The target is a pyridoxamine 5'-phosphate oxidase family protein from Streptosporangiales.

Target sequence: MTSELEPLDPGTCLALLQDVPVGRIAWAGQDGTVTVLPVNFAMDGDALVFMTAPGAKLDAVRGGRPLTFEADDLEPALRTAWSVLLTGPAEVVTDPAETERLGALPLAPWARPAGARFVRLTPHKITGRRIPLHPGGVTSERVDPPDDPG

Starting nanobody, numbered sequentially along the chain: QVQLVESGGGLVQAGGSLRLSCAASERLSDFRYMGWFRQAPGKEREFVAAIRIVDGGTDYADSVKGRFTISRDNNKNTISLQMNSLKPEDTAVYYCAAVSRYDRALGRPRLLHWGQGTQVTVSS

This is the structural model for those sequences.
Amino acid sequence: MTSELEPLDPGTCLALLQDVPVGRIAWAGQDGTVTVLPVNFAMDGDALVFMTAPGAKLDAVRGGRPLTFEADDLEPALRTAWSVLLTGPAEVVTDPAETERLGALPLAPWARPAGARFVRLTPHKITGRRIPLHPGGVTSERVDPPDDPG
Amino acid sequence: QVQLVESGGGLVQAGGSLRLSCAASERLSDFRYMGWFRQAPGKEREFVAAIRIVDGGTDYADSVKGRFTISRDNNKNTISLQMNSLKPEDTAVYYCAAVSRYDRALGRPRLLHWGQGTQVTVSS
């Protein structure tokens, strides 16, 4: 029995990103190594938004490099797993009206370090995959009494 | 508190159909996933069908694929399971399940909720 990955169209990929709060941002350094760091993110329409303090993430954005973002979710009990990869240009949000508008996104409570800025990533390339479960991967769960500490 | 209430179970002859419903006490958009499981006497609870709330994507156990259809009605806060071509081996208690969205303000992911179950009996 073999599993087959199901490719997902870009619209589905963008919809799936609304279901998870954390992903990873990645970029290539000058020495050819890749930096990967976690970010809390939210979607603003089709754009991906995160908040970051001064440091490596912000430096990469200001250096003009395209960024790669990845998020995934796994819920074996409901036989759902997917991953989404986005690549595109990122910009630091400087307009005060945009900064105020983005402040309403569900990025608090872990997004308030001093000097933090919003970064908006516009996806130019989007790919995603879903793993359907087959008969050999049946998930089972014992039914417990109502007071079972779960 | 999330409550899930199943209905539509009963006795049916083999080859017949039933439609199960699961009413949620909250909007469906408060969940990431919902689905159906079943448990026959002396067996472990097994997956039947699931729906991803954000886009409606579905998945089914191979034993029910082509015979059962999961669907949702966001206006009524319900999911349903249309069960056609029923067989005696489909006899079980059917449970609705739901996985909550992450509460970003509280940082509380992955609450799995269960209904109380509804009996489906398929006689030969």
């Amino acid at each position: 029995m073999t599993s087959e990955l199901e490719p997902l169209d870009p619209g589905t990929c963008l919809a799936l990103l609304q279901d998870v709060p954390v992903g990873r941002i990645a970029w290539a350094g000058q020495d050819g190594t890749v930096t990967v760091l976690p970010v809390n993110f939210a979607m603003d329409g089709d754009a991906l938004v995160f908040m970051t303090a001064p440091g490596a993430k912000l430096d990469a954005v200001r250096g003009g490099r395209p960024l790669t973002f990845e998020a995934d979710d796994l819920e074996p009990a409901l036989r759902t797993a997917w991953s989404v990869l986005l690549t595109g240009p990122a910009e630091v949000v400087t307009d005060p009206a945009e900064t105020e508008r983005l402040g309403a996104l569900p990025l608090a409570p872990w997004a308030r370090p001093a000097g933090a800025r919003f970064v908006r990533l516009t996806p130019h390339k989007i790919t995603g995959r879903r793993i359907p479960l087959h008969p050999g991967g049946v998930t089972s769960e014992r039914v417990d009494p109502p007071d079972d500490p779960g | 508190q999330v409550q899930l209430v199943e209905s539509g179970g009963g006795l049916v002859q083999a080859g017949g159909s039933l439609r199960l419903s699961c009413a949620a006490s909250e909007r469906l958009s408060d969940f990431r996933y919902m689905g159906w499981f079943r448990q026959a006497p002396g067996k472990e609870r097994e997956f039947v069908a699931a729906i991803r709330i954000v886009d409606g994507g579905t998945d089914y156990a191979d034993s029910v694929k082509g015979r059962f259809t999961i669907s949702r009605d966001n206006n009524k806060n319900t999911i349903s399971l249309q069960m056609n071509s029923l067989k005696p081996e489909d006899t079980a208690v059917y449970y609705c399940a739901a996985v909550s969205r992450y509460d970003r303000a509280l940082g509380r992911p992955r609450l799995l909720h269960w209904g109380q179950g509804t009996q489906v009996t398929v006689s030969s």

All structures and outcomes here were computed rather than measured, with effects on binding predicted from modelled interfaces.

The first mutant carried V54L in the binder's CDR2, where valine lay against A15 and L16 on a target helix. It underperformed the starting design in silico. The model could not place it reliably on the target, so its contacts are unknown. Leucine branches farther from the backbone than valine, and that shape may have fitted the helix poorly.

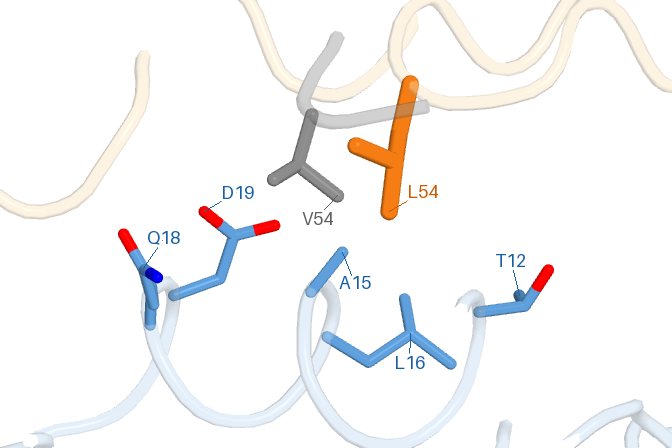
Binder change V54L, with the old side chain in gray, the new one in orange, and target residues including A15 and L16 in blue. Dashes in these pictures mark polar contacts in a single prediction; some don't hold up in repeat predictions, and the text doesn't count them.

Next door in CDR2, D55P replaced an aspartate that rested on target T12. Predicted affinity was lower than for the starting design, and no dependable pose emerged. Proline restricts the backbone and lacks an amide hydrogen, so it may have distorted the loop, although losing the charge could also have mattered.

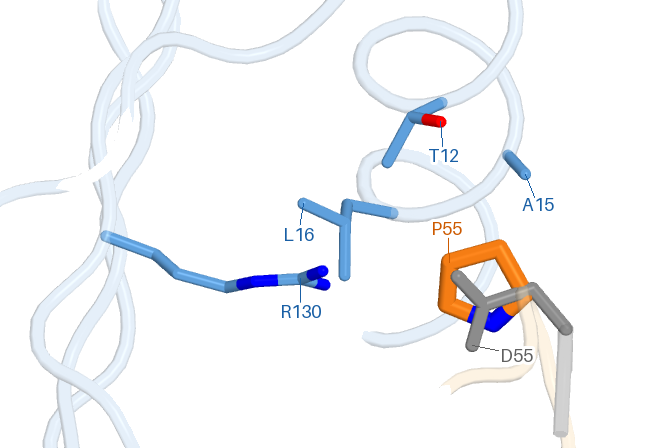
Binder change D55P near target T12, A15, L16 and R130.

A double mutant combined D55R, at that same contact with target T12, and Y102L in CDR3, where tyrosine lay against target P21. By the model, it was less likely to bind than the starting design. Its placement was uncertain, and the cost could have come from reversing a charge, removing an aromatic ring from a proline surface, or both.

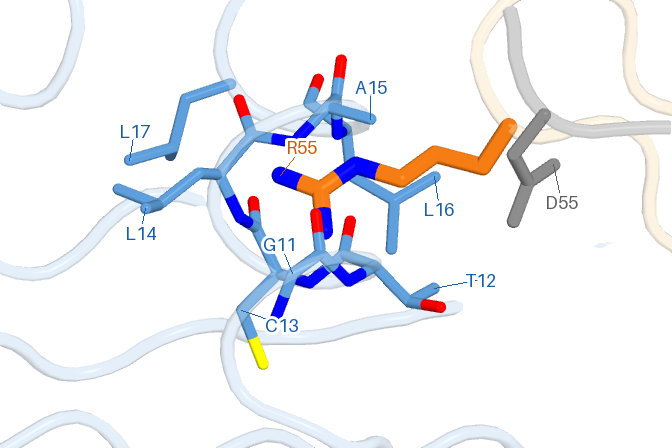
Binder change D55R, laid onto the earlier design's pose, beside target residues G11 through L17.

R110Y altered a CDR3 arginine that formed a salt bridge with target D73 and a hydrogen bond to the backbone of target L74. The mutant underperformed in silico, leaving the starting design as the running best. There was no trustworthy pose to inspect, but a rigid, bulky ring may have been hard to accommodate beside this acidic stretch.

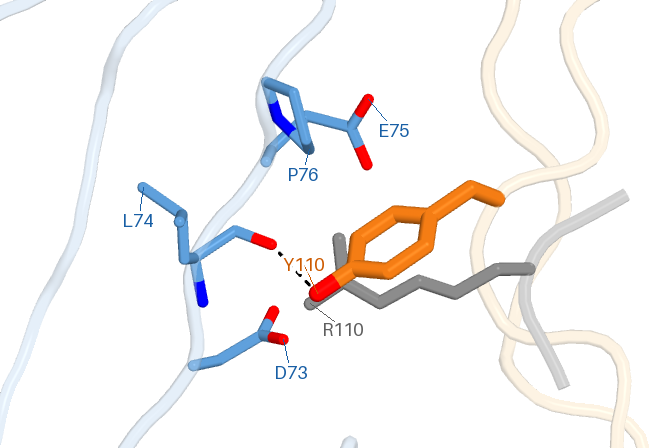
Binder change R110Y beside target D73, L74, E75 and P76.

In CDR2, A50Y put a large aromatic side chain in place of an alanine that touched target L78. Predicted affinity was higher, and the mutant became the running best, with Y50 carried forward. The tyrosine kept the contact with target L78 and also reached target T80, both packing against it and hydrogen bonding to it. The pose shifted, and binder F47, D59 and Y60 lost their interactions with target R79. Filling space with a ring that also offers a hydroxyl apparently outweighed those losses.

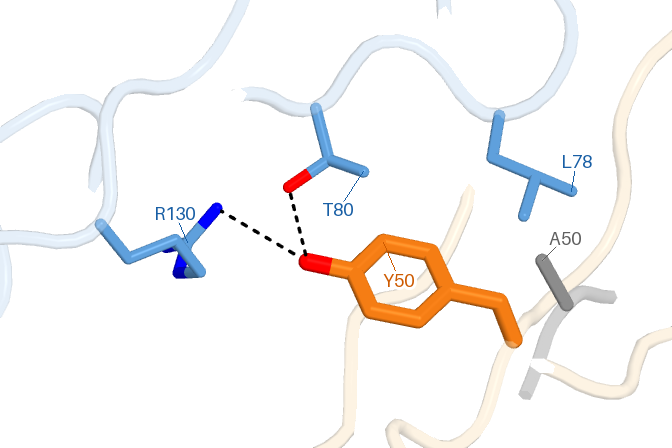
Binder change A50Y with target L78, T80 and R130.

R52W and R104I were then made together. In CDR2, R52 formed a salt bridge with target E6 but sat near the like charge of target R130. In CDR3, R104 hydrogen bonded to the target backbone at L17, Q18, V20 and F41 and leaned on target P106. This mutant was far less likely to bind than the running best, by the model, and had no reliable pose. Isoleucine's side chain cannot form those hydrogen bonds, and tryptophan may have been too bulky, but the two effects could not be separated.

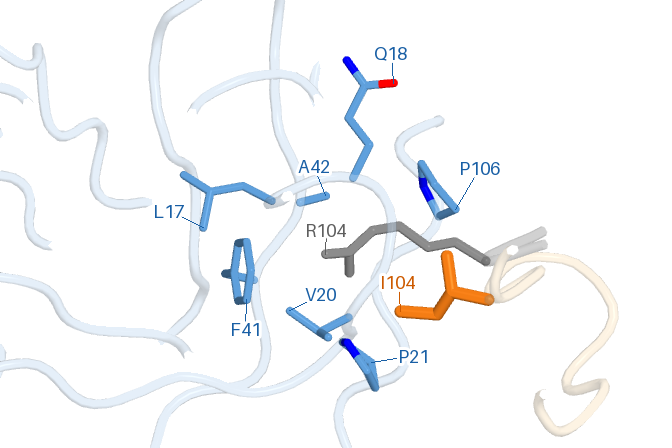
Binder change R104I among target L17, Q18, V20, F41 and P106.

Another pair was Y33F in CDR1 and A105L in CDR3. The tyrosine lay against target E75, L78 and T80, while the alanine only grazed target P106. Predicted affinity was much lower, and the model found no convincing arrangement. Removing a hydroxyl beside polar target residues could have been costly, as could crowding CDR3 with a larger side chain.

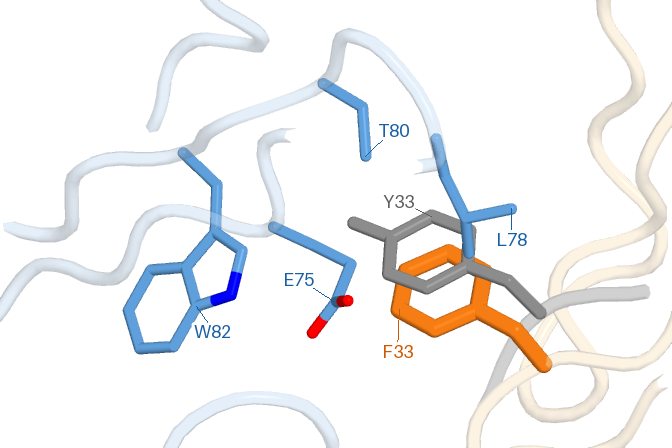
Binder change Y33F with target E75, L78, T80 and W82.

D55H and Y102F replaced the CDR2 aspartate on target T12 and the CDR3 tyrosine, which now touched target D19 and P21. The mutant underperformed the running best by a wide margin in silico and could not be placed with confidence. Phenylalanine preserved the ring, so the loss may have reflected the missing hydroxyl, the exchange of an acid for histidine, or both.

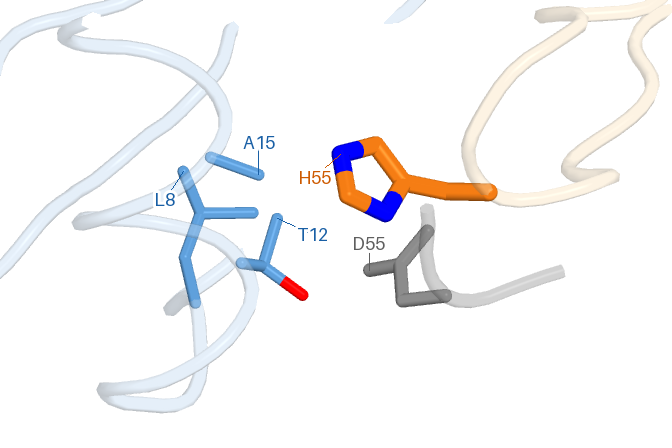
Binder change D55H near target L8, T12 and A15.

R104Y, made alone, replaced the CDR3 arginine that bonded to the target backbone at L17, Q18, V20 and F41. Predicted affinity was about the same, and the running best kept its arginine. The tyrosine gave up those bonds and settled against target P21. Aromatic rings pack well on proline, which may have compensated for the lost polar contacts.

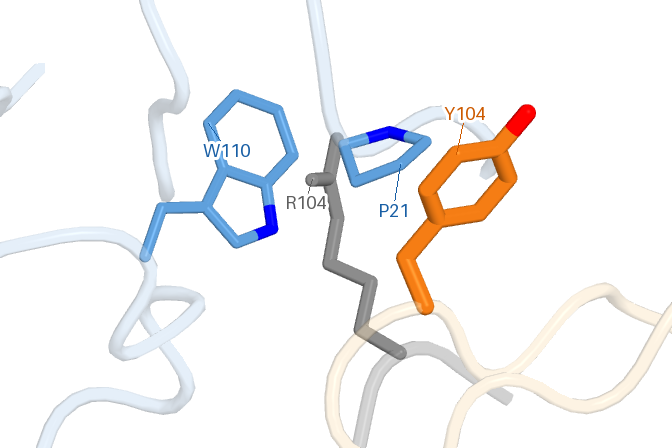
Binder change R104Y, with the old binder laid onto the new pose, near target P21 and W110.

R52M changed the CDR2 arginine that paired with target E6 while lying close to target R130. The mutant outperformed the running best in silico and took its place, so M52 was carried forward with Y50. Methionine packed against target L16. Binder D55 took over from binder D59 as the salt bridge partner of target R130, and binder F47 regained contact with target R79. Binder R32 reached target L16 but lost its salt bridge to target D73. A flexible, neutral side chain probably helped by relieving charge repulsion while covering a hydrophobic part of the helix.

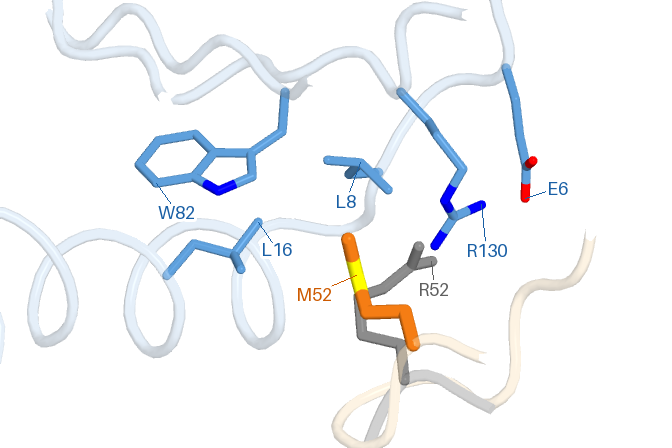
Binder change R52M with target E6, L8, L16, W82 and R130.

D59N in CDR2 came with R101Y in CDR3. Both old residues were peripheral, the aspartate just brushing target P132 and the arginine skimming target Q18 and D19. By the model, the mutant was much less likely to bind than the running best. Binder N59 remained marginal, Y101 packed against target D19, and M52 gained contact with target R130. These contacts did not explain so large a drop.

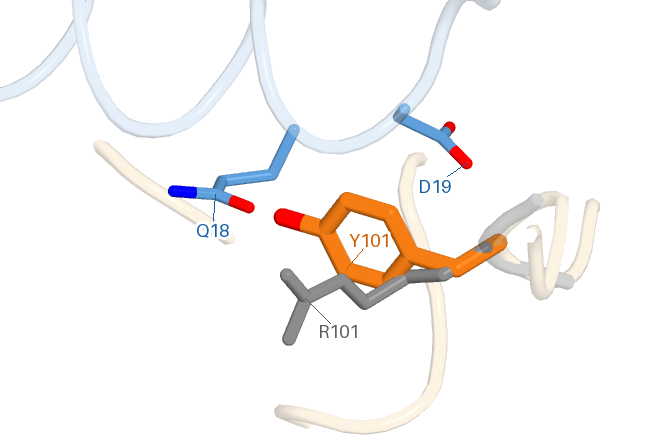
Binder change R101Y beside target Q18 and D19.

Y102T and L112M both lay in CDR3. The tyrosine touched target D19 and P21 and made a backbone hydrogen bond to D19, whereas the leucine scarcely reached target A77. The mutant performed about as well as the running best in silico and was not kept. Binder T102 had no consistent contact, but M112 met target L78. In the shifted pose, binder R32 and R110 gained polar interactions, while R32, V99 and R104 lost some packing. Gains and losses may have roughly cancelled.

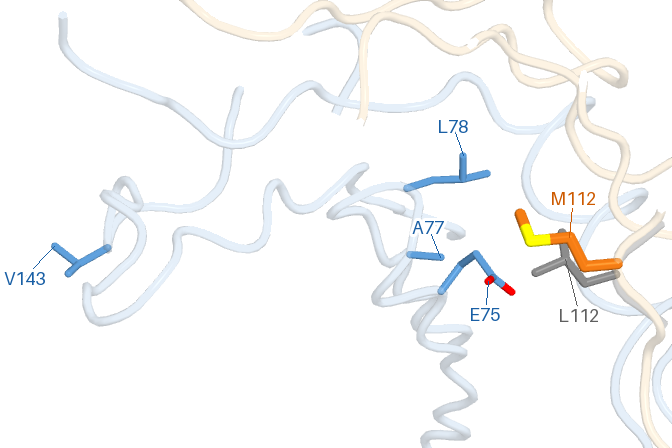
Binder change L112M near target E75, A77, L78 and V143.

V54I enlarged the CDR2 valine, by now only in light contact with target T12, A15 and L16. Predicted affinity was essentially unchanged, and the running best stood. Isoleucine packed against target T12 and A15, and binder D55 no longer sat near the like charge of target E6. Unlike leucine, isoleucine retains valine's branch next to the backbone, which may explain why it was tolerated, although the two were tried in different backgrounds.

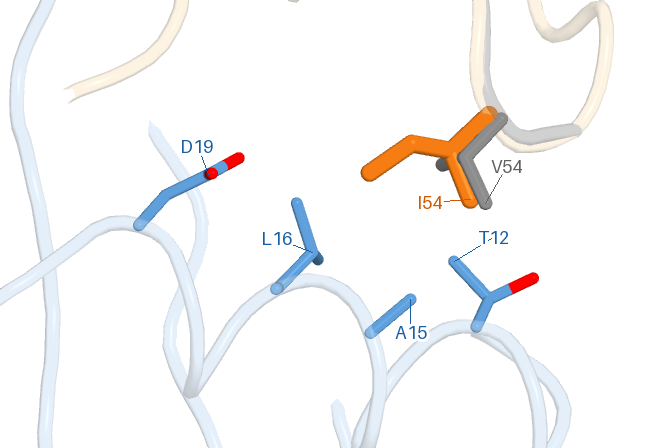
Binder change V54I with target T12, A15, L16 and D19.

In CDR1, R32I replaced an arginine that lay on target L16 and D19, formed a salt bridge with D19, and hydrogen bonded to the backbone of target A15. By the model, the mutant was about as likely to bind as the running best, which stayed in place. Isoleucine preserved the packing, and binder V54 closed onto target L16. Binder R101 picked up the bond to target A15 and contact with target D19, suggesting that one arginine could stand in for another.

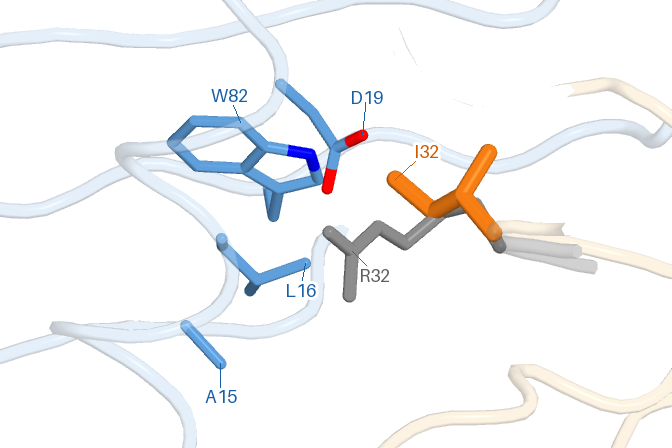
Binder change R32I with target A15, L16, D19 and W82.

R110G removed the CDR3 side chain that formed salt bridges with target D73 and E75. The mutant ran roughly level with the running best in silico and was not adopted. Glycine made no lasting contact, but binder R32 traded its salt bridge with target D19 for bridges to those two acids. Binder R32 and M52 both left target L16, with M52 now touching target R130. Again, another arginine seemed to cover the loss.

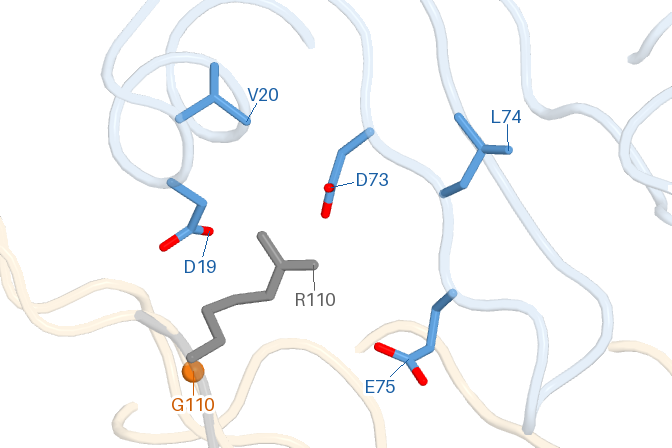
Binder change R110G near target D19, V20, D73, L74 and E75.

R32I and V54I were then combined, replacing the CDR1 arginine on target A15, L16 and D19 and the CDR2 valine that grazed target T12, A15 and L16. Predicted affinity was higher than for the running best, and both changes were kept. Binder I32 packed on target L16 and D19, I54 covered target T12, A15 and L16, and R101 again engaged target A15 and D19. Neither change had helped clearly alone. Together with binder M52, they plausibly made a more continuous hydrophobic surface against the helix.

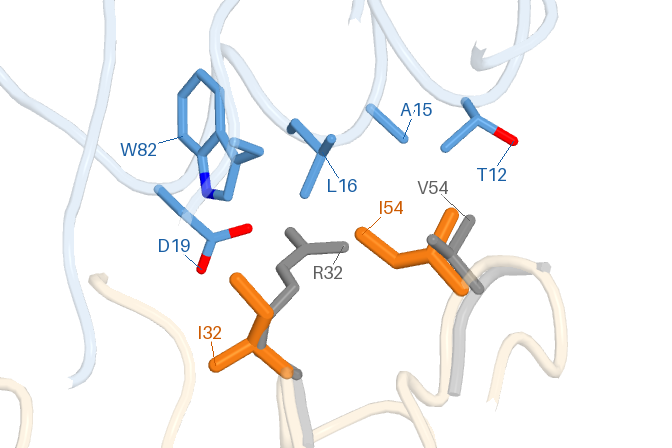
Binder changes R32I and V54I with target T12, A15, L16, D19 and W82.

That mutant, carrying R32I, A50Y, R52M and V54I, was the best design overall. It far outperformed the starting nanobody in silico, and its interface was modelled with confidence.

Final sequence: QVQLVESGGGLVQAGGSLRLSCAASERLSDFIYMGWFRQAPGKEREFVAYIMIIDGGTDYADSVKGRFTISRDNNKNTISLQMNSLKPEDTAVYYCAAVSRYDRALGRPRLLHWGQGTQVTVSS

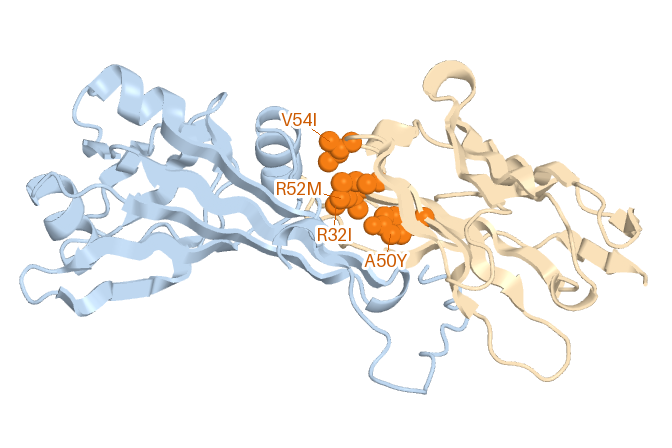
The whole final complex, with the target in pale blue, the binder in pale orange, and side chains that differ from the start as orange spheres.

For this target, the predictions favored covering two surfaces. The target helix bearing T12, A15 and L16 suited nonpolar binder side chains: methionine at 52, and isoleucines at 32 and 54 as a pair. The target patch around L78 and T80 suited aromatics, namely binder Y33, F37, F47 and Y50, with the last also hydrogen bonding to T80.

Around those surfaces, the favored design paired binder D55 with target R130, binder R101 with target D19, and binder R110 with target D73 and E75. Binder Y102 lay on target P21, and binder R104 bonded to the target backbone. Some of these contacts appeared replaceable, since tyrosine at 104 or glycine at 110 left predicted affinity about level.

The predictions argued against leucine at binder position 54, proline at 55 and tyrosine at 110, and against keeping arginine at 52 near target R130. Every mutant that replaced binder D55 fared worse, although some carried a second change. The pairs R52W with R104I, Y33F with A105L, D55H with Y102F, and D59N with R101Y were strongly disfavored, without showing which member was responsible.